# Redesigning a nanobody against GrpE

The target was the bacterial nucleotide exchange factor GrpE: METPEKSELDLANERAEEFENKYLRAHAEMQNIQRRANEERQTIQRYRSQDLAKKILPSLDNLERALQVEGLTEDVKKGLEMVQESLIQALKEEGVEEVATDVFDP

The starting nanobody, numbered sequentially like the target, was: QVQLVESGGGSVQAGGSLRLSCVASGDISGLNARGWFRQAPGKEREGVAALNTRDGSTYYADSVKGRFTVSLDNAKNTVYLQMNSLKPEDTALYYCAAFFFLRSLGRYRALLNYWGQGTQVTVSA

A model of the two together, with the target as the first chain:
């Protein structure tokens, strides 16, 4: 005759499974938290670099205008172009993308 | 955080029109251009239209000149692309962008900072 009551061993096994499941869920959540934290850190680092890059852009604007001044000697023009190119290169090294520009050069 | 959200894509028959919108949120005050790029299946992403936000100048790819118009509503921080006389070759995923462009070494260069997720435009024959 089967009894409806669970044995002490059955109850212990059920508690063990419950704790194992809680551990697995907590472990998975911890890994997800760590993954999200790493993703946020990389995103913050990227945005800090882009924020500085944006603050440099007005200086690039002014440099472009200086290059359009009539009467520049070739030596001065070349020097300013070298400064402009080194700033563009630094921005690209910080992750700013440069894309093909044929639409802007008719 | 800067976000660009496109809308207005869809399916249309050749000769039809669509108007794309792109709302920007966040601080883009250091950038001097808003524009549209597109990517068709199996092709590289290409520029379509751009607007210089300092002086209002507009730029277009030869393939869309006379058919597409880019405009900006500063109050809504929204850029539009009006696409008329659409052709099957205009079928692509269209991205809006906020970026910085300048003239260097005799040519324009685009330094892209922010992209939208894209909106699909499909033009059937």
């Amino acid at each position: 005759m089967e009894t409806p009551e669970k044995s002490e061993l059955d109850l212990a096994n059920e508690r063990a499974e419950e704790f194992e499941n809680k551990y697995l869920r907590a472990h998975a959540e911890m890994q997800n938290i760590q993954r999200r934290a790493n993703e946020e850190r990389q995103t913050i680092q990227r945005y800090r670099s882009q924020d500085l890059a944006k603050k440099i852009l007005p200086s690039l604007d002014n440099l472009e205008r200086a290059l359009q001044v009539e009467g520049l000697t070739e030596d001065v023009k070349k020097g300013l172009e070298m400064v402009q190119e080194s700033l563009i290169q630094a921005l690209k090294e910080e992750g700013v993308e440069e894309v093909a520009t044929d639409v802007f050069d008719p | 955080q800067v976000q660009l959200v496109e809308s207005g894509g869809g399916s249309v028959q050749a000769g039809g029109s669509l108007r794309l919108s792109c709302v920007a949120s966040g601080d883009i005050s250091g950038l001097n251009a808003r524009g549209w790029f597109r990517q068709a299946p199996g092709k590289e992403r290409e520029g379509v239209a751009a607007l210089n936000t300092r002086d209002g100048s507009t730029y277009y790819a030869d393939s869309v000149k006379g058919r597409f118009t880019v405009s900006l509503d500063n109050a809504k921080n929204t850029v539009y692309l009006q696409m008329n006389s659409l052709k099957p070759e205009d079928t692509a995923l269209y991205y809006c962008a906020a970026f910085f462009f300048l003239r260097s070494l005799g040519r324009y260069r685009a330094l892209l900072n922010y992209w939208g997720q894209g909106t699909q435009v499909t033009v059937s024959a």

All structures and binding outcomes here came from prediction, and none was measured.

## F to L at position 101, L to F at position 112

In the binder's CDR3, F101 had no steady contact, while L112 touched target V99 and hydrogen-bonded to the E97 backbone. The candidate was predicted to bind better and became the parent sequence. L101 still made no steady contact, but F112 packed against target A53, K54, L57, L91 and V96. The ring probably filled this largely hydrophobic patch better, though neither replacement was tested alone.

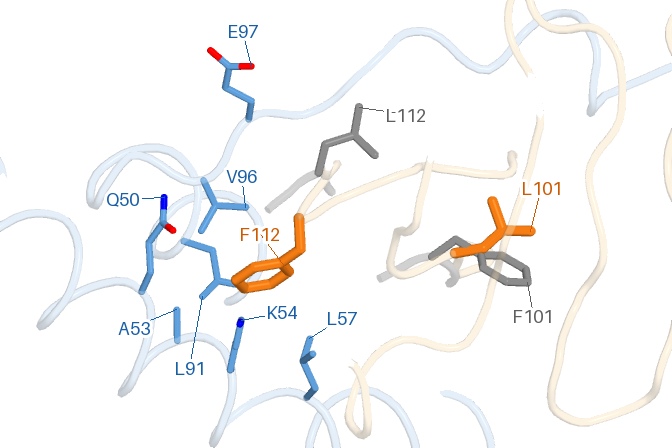
Positions 112 (L to F) and 101 (F to L) near target A53, K54, L57 and V96, with old side chains gray, new ones orange and target residues blue. Each close-up shows one of several predicted models, with close polar atoms joined by dashes; the text follows the consensus of the predictions, so the two can differ.

## S to V at position 104

Binder S104 hydrogen-bonded to target Q84 and E85. Its replacement was evaluated as unfavorable for predicted binding and was dropped. Valine merely rested on Q84, and neighboring binder residues lost contacts, suggesting that this polar surface suited a hydroxyl better.

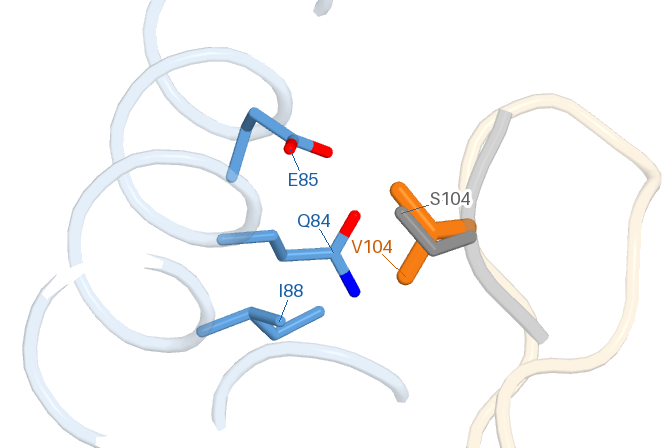
S to V at position 104, beside target Q84, E85 and I88.

## L to F at position 31, F to E at position 100, A to N at position 110

Binder L31 grazed target L57, F100 lay against L57, L60 and D61, and A110 paired with the V99 backbone. The combination sharply impaired predicted binding, and the parent sequence stayed. The candidate could not be placed confidently. Trading a ring for a carboxylate beside target D61 was a plausible cause, though not an isolated one.

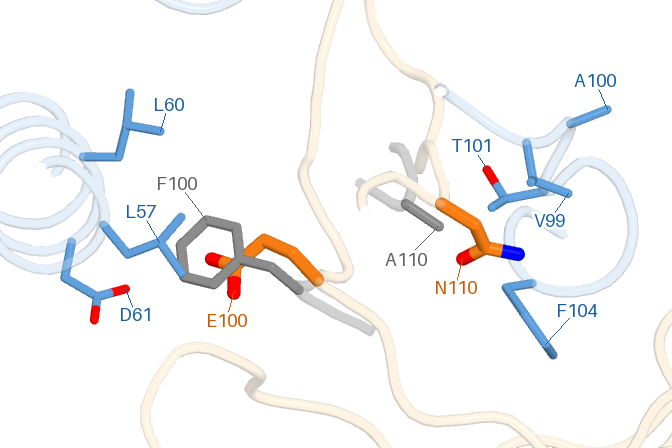
Positions 110 (A to N) and 100 (F to E), laid onto the earlier pose near target L57, D61 and V99.

## L to R at position 31, L to F at position 105, Y to P at position 114

Binder L31 skimmed target L57, L105 touched E81 and E85, and Y114 packed and hydrogen-bonded against K54. Relative to the parent sequence, computed binding deteriorated greatly, and the candidate was discarded. R31 found no steady partner, F105 kept the leucine's contacts, and P114 only brushed target Q50. Binder F112 also left A53 and K54, so the proline may have distorted the loop's end.

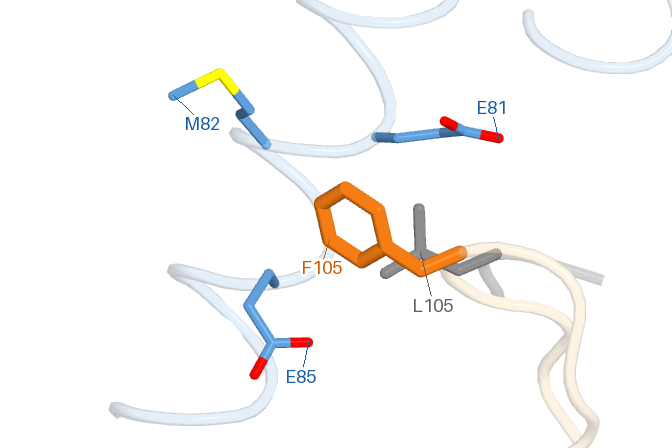
L to F at position 105, beside target E81 and E85.

## N to P at position 113

Binder N113 rested on target V99. The prediction judged proline beneficial, and this candidate became the parent sequence. P113 packed against both E97 and V99, and framework F37 gained contact with V99, although F112 lost L57. Proline probably stiffened the loop in a shape suited to this stretch of target.

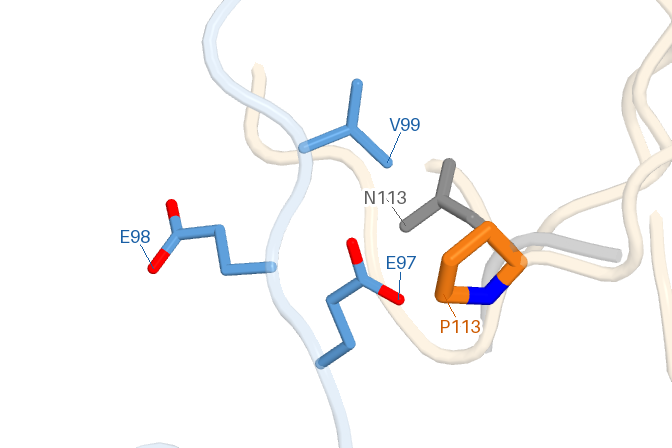
N to P at position 113, beside target E97 and V99.

## R to L at position 103, L to R at position 105

Binder R103 bonded through its backbone to target E64 and Q84, while L105 touched E81 and E85. The predicted effect was neutral, so the parent sequence was retained. L103 kept both bonds, which needed no particular side chain. R105 touched E81 without forming a salt bridge, and binder S104 lost its bond to E85.

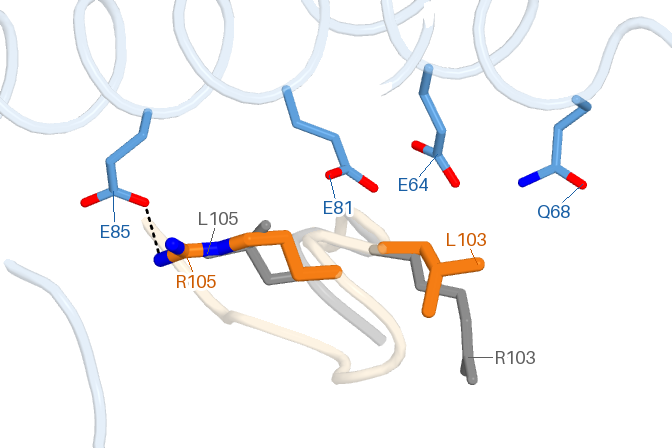
Positions 103 (R to L) and 105 (L to R), near target E64, E81 and E85.

## L to Y at position 111

Binder L111 packed against target I88 and E98. This single replacement severely weakened modelled binding and was not kept. Tyrosine held both contacts and added V96, while binder R109 lost I88. The site may have been sized for leucine, with the larger, more polar ring displacing its neighbor.

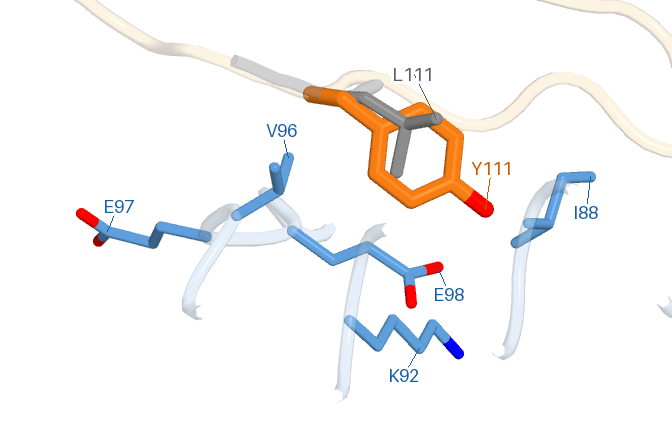
L to Y at position 111, among target I88, V96 and E98.

## F to M at position 99, L to V at position 102

Binder F99 touched target F104, and L102 lay on Q84 and I88. Predicted binding fell far below that of the parent sequence, which remained in place. M99 still reached F104, but V102 held only I88, and binder D27, L105 and R109 each lost a contact. The shorter valine may have loosened the loop's seating.

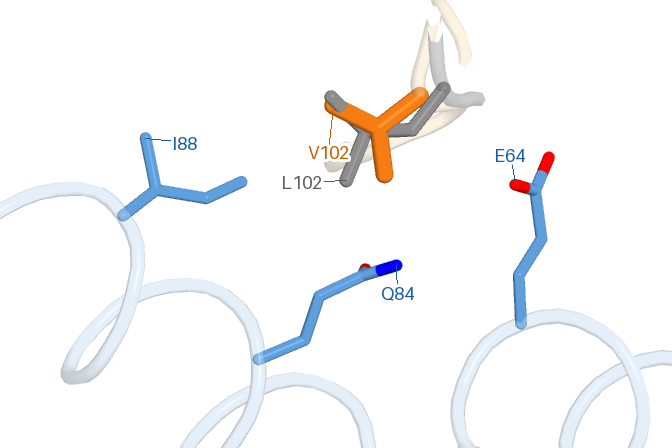
L to V at position 102, near target Q84 and I88.

## G to N at position 30, F to M at position 99, L to R at position 105

In CDR1, binder G30 scarcely reached target L57; in CDR3, F99 touched target F104, and L105 met E81 and E85. The computed verdict was beneficial, and all three replacements entered the parent sequence. N30 hydrogen-bonded to the target's K54 backbone and packed on L57 and P58. M99 added target V99, while R105 only grazed E81. The new CDR1 foothold was a likely contributor, and methionine's tolerance here pointed toward V102 in the preceding candidate.

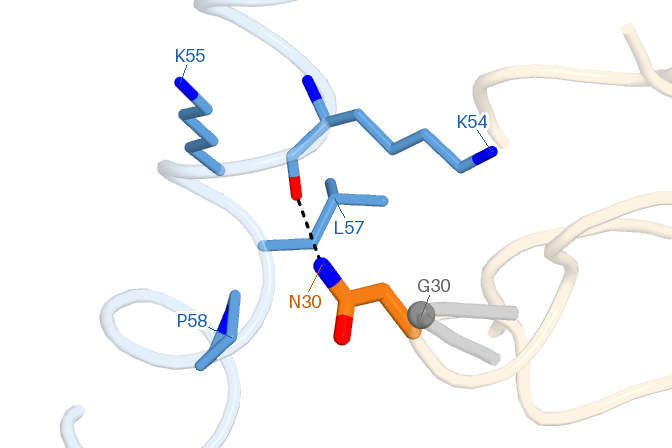
G to N at position 30, beside target K54, L57 and P58.

## F to V at position 100, P to K at position 113

Binder F100 covered target L57, L60 and D61, and P113 sat on E97 and V99. The call on predicted binding was strongly unfavorable, and neither replacement was kept. V100 reached only L57, and K113 made no steady contact despite the nearby glutamate. Lost packing at either site could have been responsible.

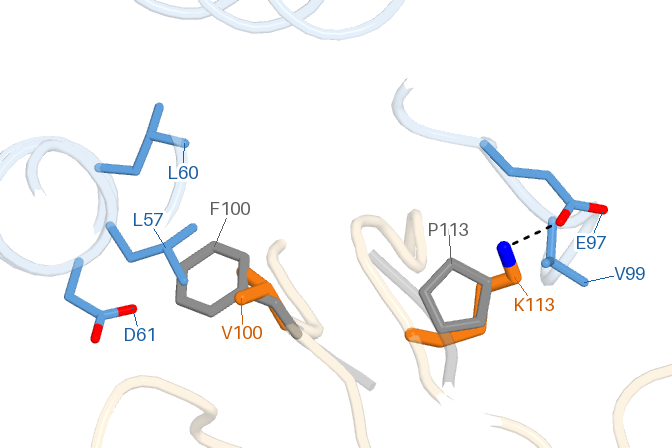
Positions 113 (P to K) and 100 (F to V), with target L57, D61, E97 and V99.

## R to H at position 54

In CDR2, binder R54 formed a salt bridge with target D61. Histidine impaired predicted binding and was set aside. Shorter and mostly uncharged, it hardly reached D61. A new salt bridge from binder R107 to target D105 apparently did not compensate.

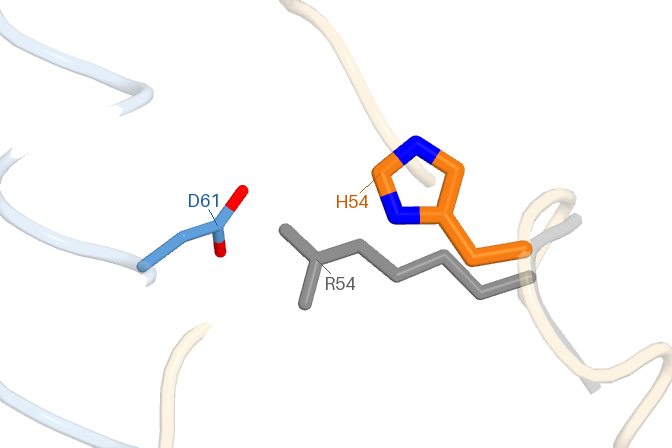
R to H at position 54, beside target D61.

## N to G at position 30, L to F at position 101, F to Q at position 112

Binder N30 held target K54, L57 and P58, and L101 now touched target F104. F112 packed on Q50, A53, K54, L57 and V96 and bonded to the E97 backbone. Computed binding deteriorated markedly, leaving the parent sequence unchanged. F101 still touched F104, but G30 only skimmed L57 and Q112 kept just the backbone bond. Stripping two packing sites probably explained the loss.

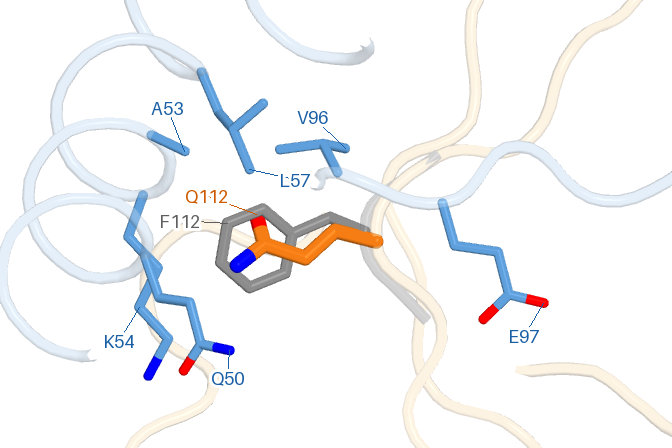
F to Q at position 112, near target A53, K54, L57, V96 and E97.

## R to A at position 109, P to H at position 113

Binder R109 formed salt bridges with target E85 and E98 and packed on I88, close to the like-charged K92; P113 touched E97 and V99. The pair was predicted to be highly detrimental and was rejected. No reliable binding arrangement emerged. Alanine could not make those salt bridges, but losing the proline may also have mattered.

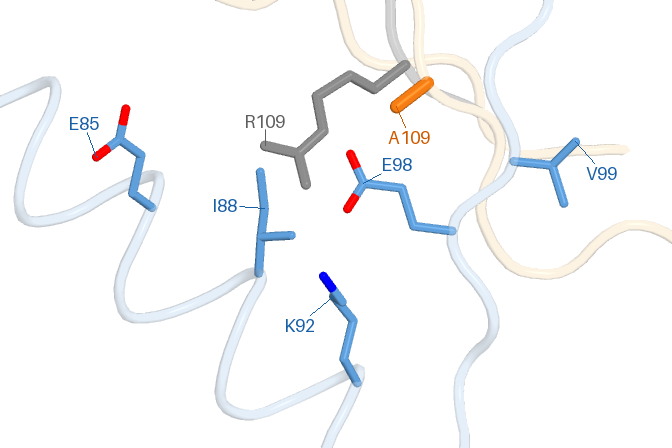
R to A at position 109, among target E85, I88, K92 and E98.

## N to P at position 30, L to F at position 31, L to G at position 102

Binder N30 engaged target K54, L57 and P58, L31 brushed L57, and L102 packed on Q84 and I88. The modelled effect on binding was very unfavorable, and the parent sequence stood. The complex was too uncertain to read contacts from. Proline lacked the asparagine's amide and glycine the leucine's bulk, so either could have contributed, as could F31.

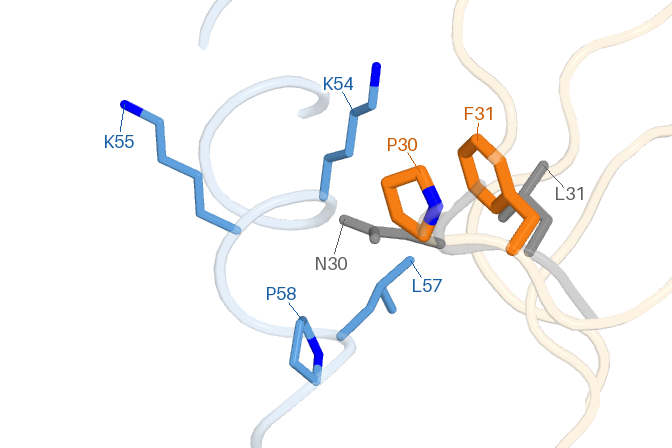
Positions 30 (N to P) and 31 (L to F), near target K54, L57 and P58.

## R to K at position 109, A to V at position 110, Y to R at position 114

Binder R109 bridged target E85 and E98, A110 packed and backbone-paired with V99, and Y114 by now only grazed K54. Together the replacements greatly impaired predicted binding and were dropped. K109 kept both salt bridges and V110 the pairing, but R114 brought a positive charge close to target K54, and binder D27 and N30 lost contacts. Repulsion may have unsettled CDR1.

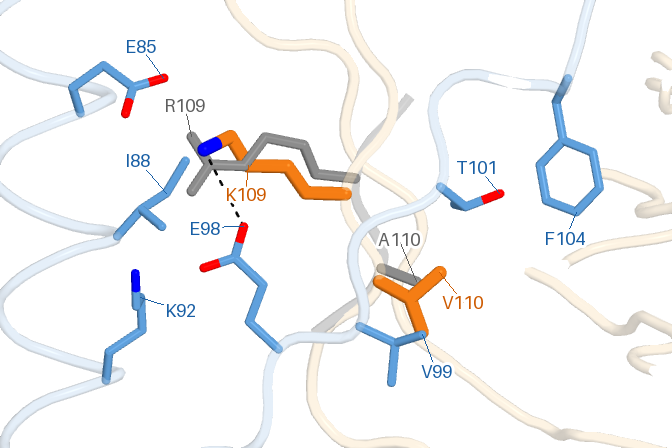
Positions 109 (R to K) and 110 (A to V), near target E85, E98 and V99.

## L to A at position 111, F to Y at position 112

Binder L111 lay on target I88 and E98, and F112 occupied the patch around A53, L57 and V96. Against the parent sequence, predicted binding declined steeply, and the candidate was not adopted. The model gave no trustworthy placement. Alanine may have underfilled its site, or the tyrosine hydroxyl may have suited the hydrophobic patch poorly.

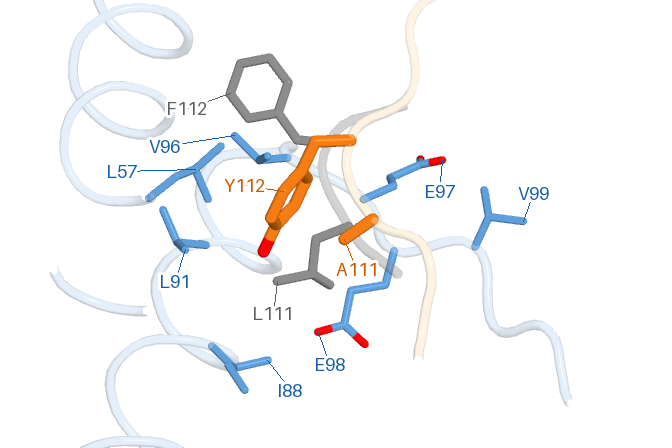
Positions 112 (F to Y) and 111 (L to A), near target L57, I88, V96 and E98.

## The resulting design and what GrpE favored

The best design was the ninth candidate, carrying N30, M99, L101, R105, F112 and P113. It had a confidently modelled interface and was predicted to bind far better than the start.

Its sequence was: QVQLVESGGGSVQAGGSLRLSCVASGDISNLNARGWFRQAPGKEREGVAALNTRDGSTYYADSVKGRFTVSLDNAKNTVYLQMNSLKPEDTALYYCAAMFLLRSRGRYRALFPYWGQGTQVTVSA

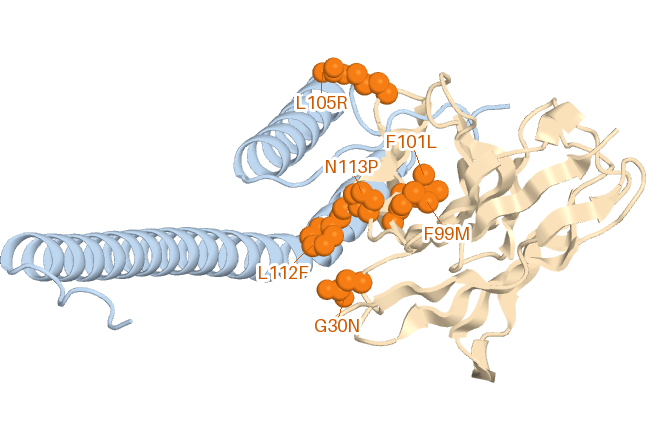
The final complex, with the target pale blue, the binder pale orange and side chains differing from the start as orange spheres.

The predictions favored a CDR3 that paired its backbone with target E97 and V99 while packing closely on either side. Single replacements supported leucine over tyrosine at binder position 111, proline at 113, serine at 104, and arginine at 54 opposite target D61.

Combined replacements suggested, less directly, phenylalanine at binder positions 100 and 112 around target L57, leucine at 102 against I88, asparagine at 30 near the K54 backbone, and a positive charge at 109 between E85 and E98. The side chains at 103 and 105 appeared more forgiving.

The predictions argued against shrinking the hydrophobic anchors or making them polar, and possibly against placing like charges beside target D61 or K54. Extra bulk was favored only where it appeared to fit without displacing neighboring contacts.